# Side-chain replacements in a minibinder against a Haloarculaceae thioredoxin domain

A lone phenylalanine sits on a loop in this binding site, among helices carrying isoleucines and charged residues. The target is a thioredoxin domain-containing protein from Haloarculaceae, possibly one domain of it, and the binder has 63 residues. Nothing here is assayed: structures and effects on binding are all model predictions.

Target sequence: MDTKTEHSVQTVETRDELDDVLATADRVLVMVRTTGCTICKSMEPILDIAAKATDATVVVFNPKHDLDAVEAFDVRSVPTFLLFADGDLIHRRADGFVPAEELIEFTESGSESDV

Starting binder: NRHLTKEEFFDLFGKAVNKFIETLEKIASISEDDDEYDELIQEAKPYFMALISYIRYGYKRFN

The two are predicted to dock like this:
Amino acid sequence: MDTKTEHSVQTVETRDELDDVLATADRVLVMVRTTGCTICKSMEPILDIAAKATDATVVVFNPKHDLDAVEAFDVRSVPTFLLFADGDLIHRRADGFVPAEELIEFTESGSESDV
Amino acid sequence: NRHLTKEEFFDLFGKAVNKFIETLEKIASISEDDDEYDELIQEAKPYFMALISYIRYGYKRFN
Repeated sequence: MDTKTEHSVQTVETRDELDDVLATADRVLVMVRTTGCTICKSMEPILDIAAKATDATVVVFNPKHDLDAVEAFDVRSVPTFLLFADGDLIHRRADGFVPAEELIEFTESGSESDV
Repeated sequence: NRHLTKEEFFDLFGKAVNKFIETLEKIASISEDDDEYDELIQEAKPYFMALISYIRYGYKRFN
């Protein structure tokens, strides 16, 4: 298998793990999901592109029963995409399936891309 | 801030296609009466759309 830990999607299992990533990485794309979310599963290959094509750390977070996390991020549906820059939430979208070009543009919001 | 080459892109596409094939193989291995059958069908459909989105992005990016 190739090296997925540096340029691949990370799964975090707790809010504390999410917070650790937010504290250490400059730009973080988070997909908030639930168990059994078929649209979330379909986003996996799109997330793989985002992890490789951008400088963002890409994370999948299932809050499970953590209602404080759900409320803190205003998660009303899944998938919800959150973009953090330097630990601050700067963009959110919850539009269901997001095509690859749109997710990459969302992930690169507020910075120049190397095009 | 660019990490994706054309070669890496097609390698990733191949892996995504393999995951899709795994889902199809699972569908083929169970009865249509199995509780999972309809769920796997509903999973496969948006995943196929994701593969289409993937390759369309690559076409725009590398051609």

Each candidate makes one replacement in the current lead, the best binder so far. Only replacements that produce a new lead are carried forward.

## Phenylalanine in place of Tyr54

What happens when this ring on the binder's second helix loses its hydroxyl?

The modelled interface improves, and the candidate becomes the current lead. The ring keeps the target's Pro45 and Ile49 and adds Ile46, a nonpolar patch that probably suits it better without a polar tip.

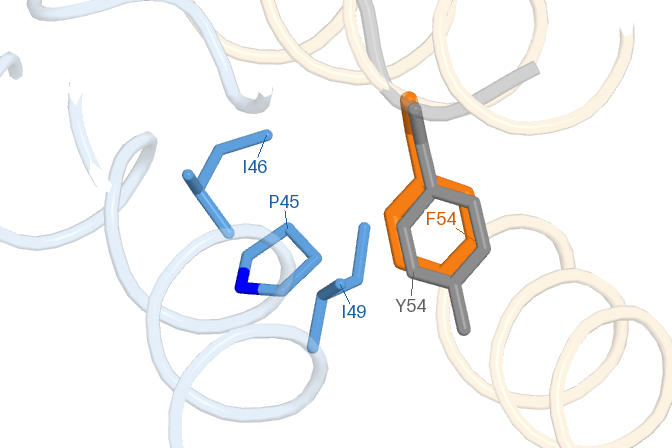
Phenylalanine (orange) in place of Tyr54 (gray), with the target's Pro45, Ile46 and Ile49 in blue. In every panel, a dashed line is a polar contact in that particular model; the text follows the consensus of the predictions, so the two can differ.

## Tryptophan in place of Phe54

How does a larger ring fare here?

It is predicted to be strongly deleterious. Phenylalanine rests on the target's Pro45, Ile46 and Ile49, whereas this candidate cannot be placed reliably, perhaps because the double ring is too bulky.

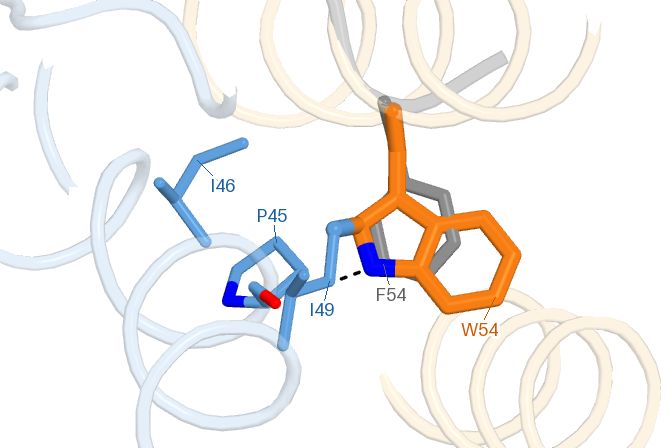
Tryptophan in place of Phe54, with the target's Pro45, Ile46 and Ile49.

## Tyrosine in place of Leu4

Does the binder's opening loop suit an aromatic side chain?

Tyrosine is expected to hurt. Both side chains lie against the target's Lys52 and Ala53, so the contacts do not explain the loss.

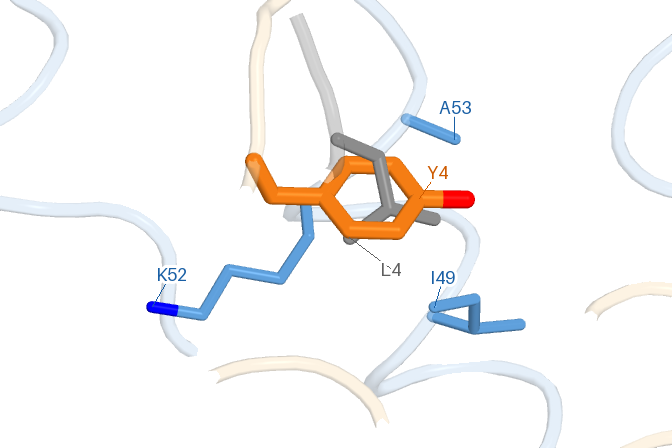
Tyrosine in place of Leu4, with the target's Ile49, Lys52 and Ala53.

## Serine in place of Leu12

What does a small polar residue do on the binder's first helix?

The modelled interaction gets much stronger, making this the current lead. Leucine merely leans on the target's Asp48 and Lys52, while serine hydrogen-bonds to both and touches Ile49. A hydroxyl plausibly suits those charged neighbors better than a hydrocarbon does.

Elsewhere, the binder's Glu8 gains a backbone hydrogen bond to the target's Lys52, although some second-helix packing is lost and the binder's Asp11 nears the target's like-charged Asp48.

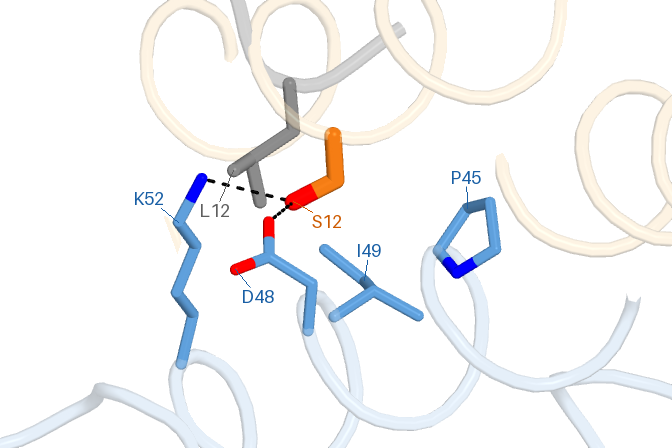
Serine in place of Leu12, with the target's Asp48, Ile49 and Lys52.

## Tryptophan in place of Ser12

Can the same position take a large ring?

Tryptophan is heavily disfavored by the calculation, and no dependable binding arrangement emerges. Added bulk and the loss of serine's bonds to the target's Asp48 and Lys52 are likely causes.

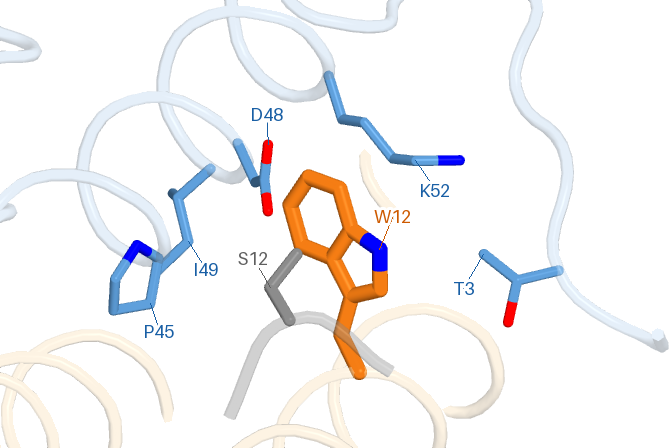
Tryptophan in place of Ser12, with the target's Asp48, Ile49 and Lys52.

## Glutamate in place of Asp11

Does the length of this first-helix acid matter?

The replacement is predicted to be neutral. Glutamate keeps the salt bridge to the target's Lys52 and avoids the close approach to Asp48, suggesting that this repulsion costs little.

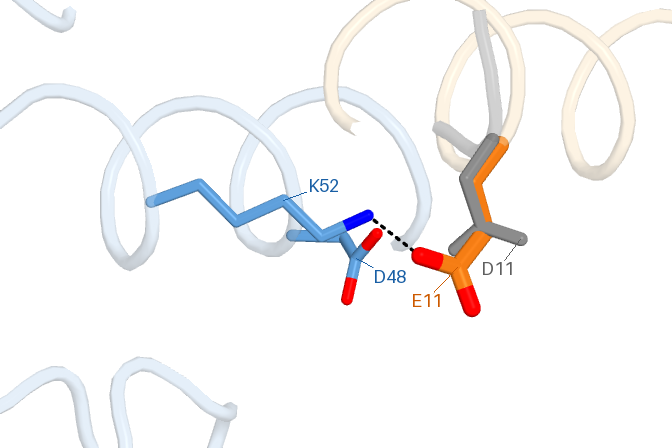
Glutamate in place of Asp11, with the target's Asp48 and Lys52.

## Lysine in place of Ser12

What about a positive charge near the target's Asp48?

It is expected to hurt badly, and the binder's placement becomes uncertain. Lysine could in principle pair with that acid, but it may be too long for serine's spot or be repelled by the target's Lys52.

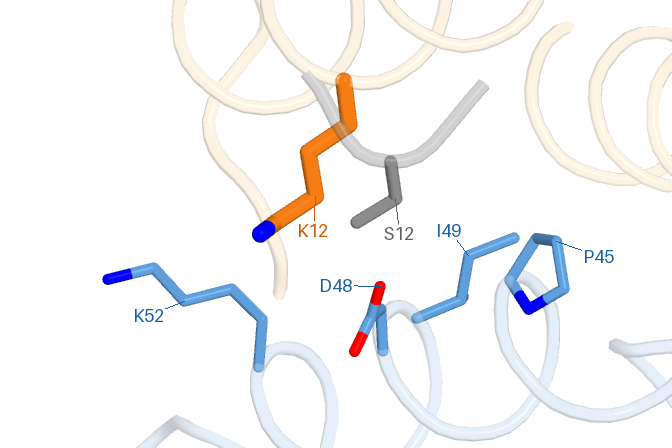
Lysine in place of Ser12, with the target's Asp48, Ile49 and Lys52.

## Serine in place of Ala50

What comes of adding a hydroxyl on the second helix?

The modelled interaction stays about level. Serine retains alanine's contact with the target's Phe97 and adds a hydrogen bond to the backbone of Ser42, which may only repay the cost of shedding water.

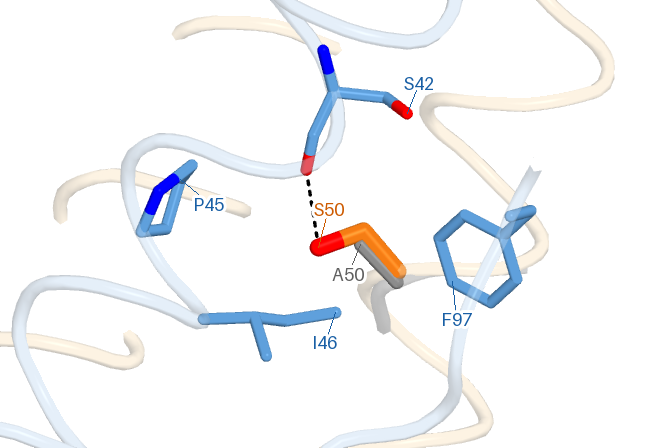
Serine in place of Ala50, with the target's Ser42 and Phe97.

## Alanine in place of Ser53

And what comes of removing a hydroxyl one turn along?

The modelled interface deteriorates sharply. Alanine still touches the target's Pro99 but cannot hydrogen-bond to the backbone of Ala100, a residue the binder's Tyr57 also stops touching. Serine's bond appears to anchor this part of the helix.

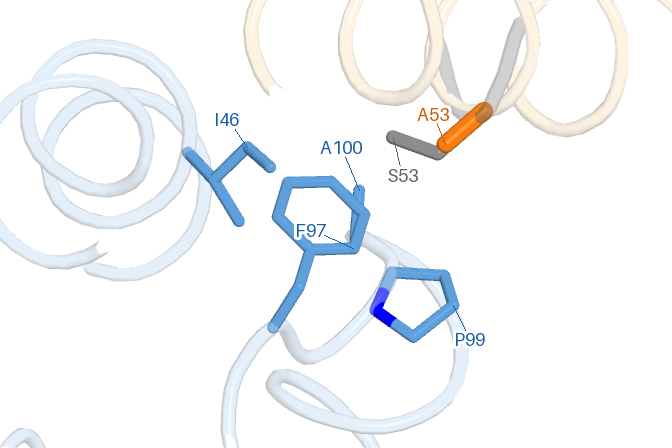
Alanine in place of Ser53, with the target's Pro99 and Ala100.

## Threonine in place of Tyr47

How much depends on this second-helix ring?

Swapping it for threonine is predicted to be neutral. Threonine keeps the target's Ser42 and gives up Lys41. New packing by the binder's Lys15 and Pro46 may compensate.

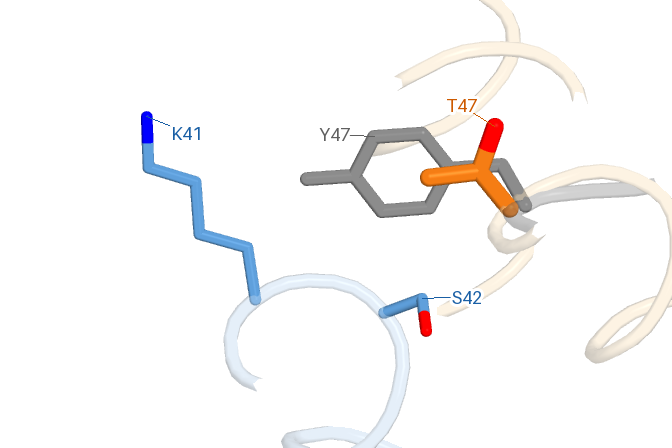
Threonine in place of Tyr47, with the target's Lys41 and Ser42.

## Aspartate in place of Phe54

Can an acid stand in for the phenyl ring?

The modelled interaction gets weaker. Aspartate still meets the target's Pro45, Ile46 and Ile49, but burying a charge there is probably costly. The binder's Arg2 and Glu8 also lose backbone hydrogen bonds.

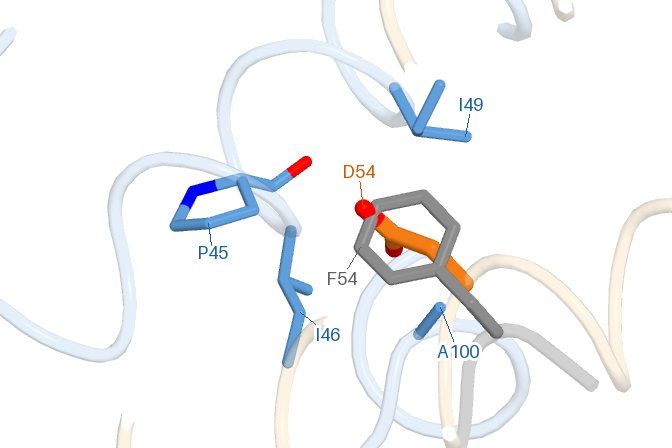
Aspartate in place of Phe54, with the target's Pro45, Ile46 and Ile49.

## Isoleucine in place of Ser53

Does a branched nonpolar side chain suit this position?

It is strongly disfavored by the calculation, which finds no trustworthy pose. Like alanine, isoleucine lacks the hydroxyl that bonds to the target's Ala100 backbone, and it may also crowd Pro99.

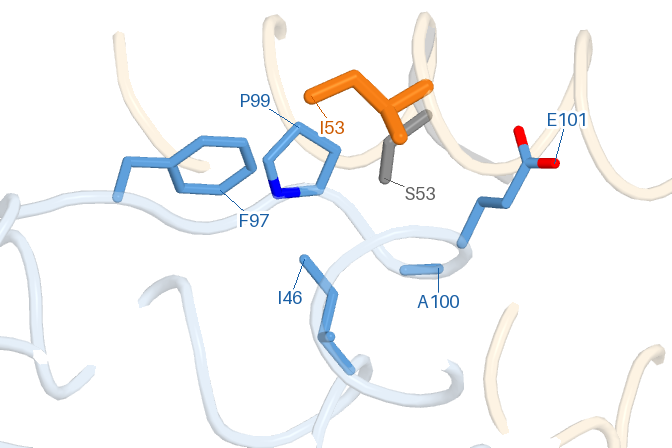
Isoleucine in place of Ser53, laid onto the earlier design's pose beside the target's Pro99 and Ala100.

## Glycine in place of Pro46

What if a rigid residue in the second helix becomes flexible?

This is expected to help, and the candidate becomes the current lead. Proline rests against the target's Ser42, while glycine only grazes Ser42 and Phe97. The binder's Glu43 gains a salt bridge to the target's Lys41, and the binder's Tyr47 reaches the target's Pro45. Removing proline, which tends to distort helices, may let these neighbors settle.

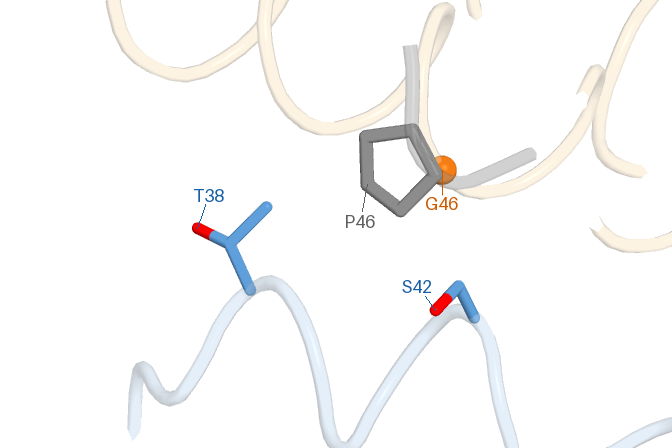
Glycine in place of Pro46, with the target's Thr38 and Ser42.

## Tyrosine in place of Glu36

What follows from trading an acid for a ring earlier in that helix?

The modelled interface is essentially unchanged, presumably because neither residue makes lasting contact with the target.

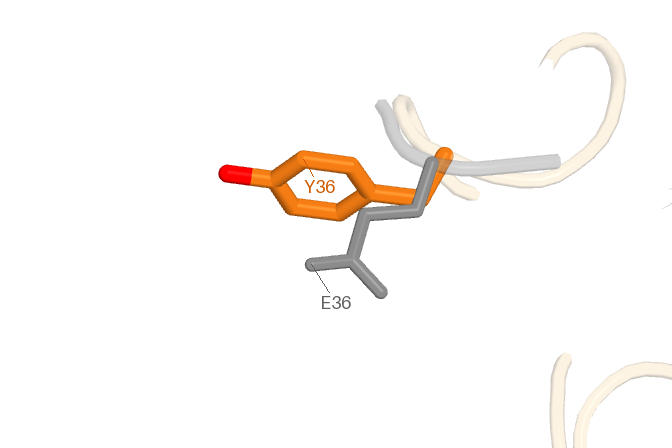
Tyrosine in place of Glu36, with no target residue near enough to draw.

## Proline in place of Asn1

Does the binder's first residue make a difference?

Proline is predicted to be neutral. Asparagine brushes the target's Ala53, Asp55 and Glu108, and proline settles against Glu108. Such packing probably counts for little at a chain end.

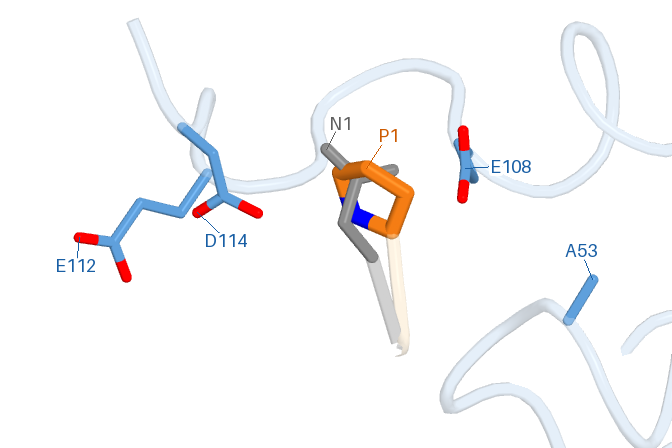
Proline in place of Asn1, with the target's Ala53 and Glu108.

## Tryptophan in place of Ser12, alongside Gly46

Does tryptophan behave differently now that the binder carries Gly46?

Again it is predicted to be highly deleterious. Serine's bonds to the target's Asp48 and Lys52 are given up and no reliable pose results, so the position still seems intolerant of bulk.

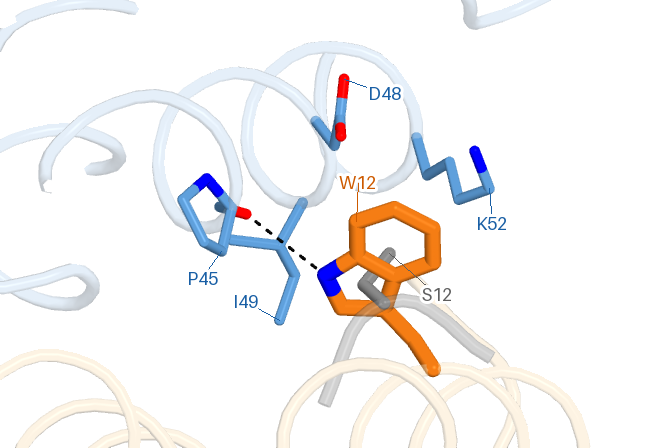
Tryptophan in place of Ser12, with the target's Pro45, Asp48, Ile49 and Lys52.

## The resulting binder

The best design has serine in place of Leu12, glycine in place of Pro46 and phenylalanine in place of Tyr54. The calculation strongly favors it over the start and predicts its interface with confidence.

Final binder: NRHLTKEEFFDSFGKAVNKFIETLEKIASISEDDDEYDELIQEAKGYFMALISFIRYGYKRFN

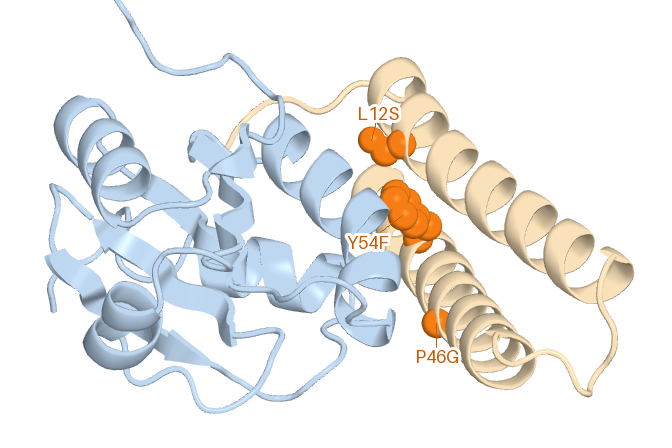
The final complex, with the target pale blue, the binder pale orange and side chains that differ from the start as orange spheres.

## What does this target want from a binder?

The predictions favor small hydroxyl side chains at binder positions 12 and 53: Ser12 bonds to the target's Asp48 and Lys52, and Ser53 to the target's Ala100 backbone. They prefer phenylalanine at binder position 54, over the target's Pro45, Ile46 and Ile49. The binder also does better with leucine than tyrosine at 4, and with glycine than proline at 46. Modelled salt bridges to the target's Lys41, Asp48, Lys52 and Glu101 surround this core, while the binder's Met49 and Ala50 cover the target's Phe97.

Binder positions 1, 11, 36, 47 and 50 each tolerate the one replacement tried. The predictions argue against large side chains at 12, loss of the hydroxyl at 53, and an acid or an oversized ring at 54.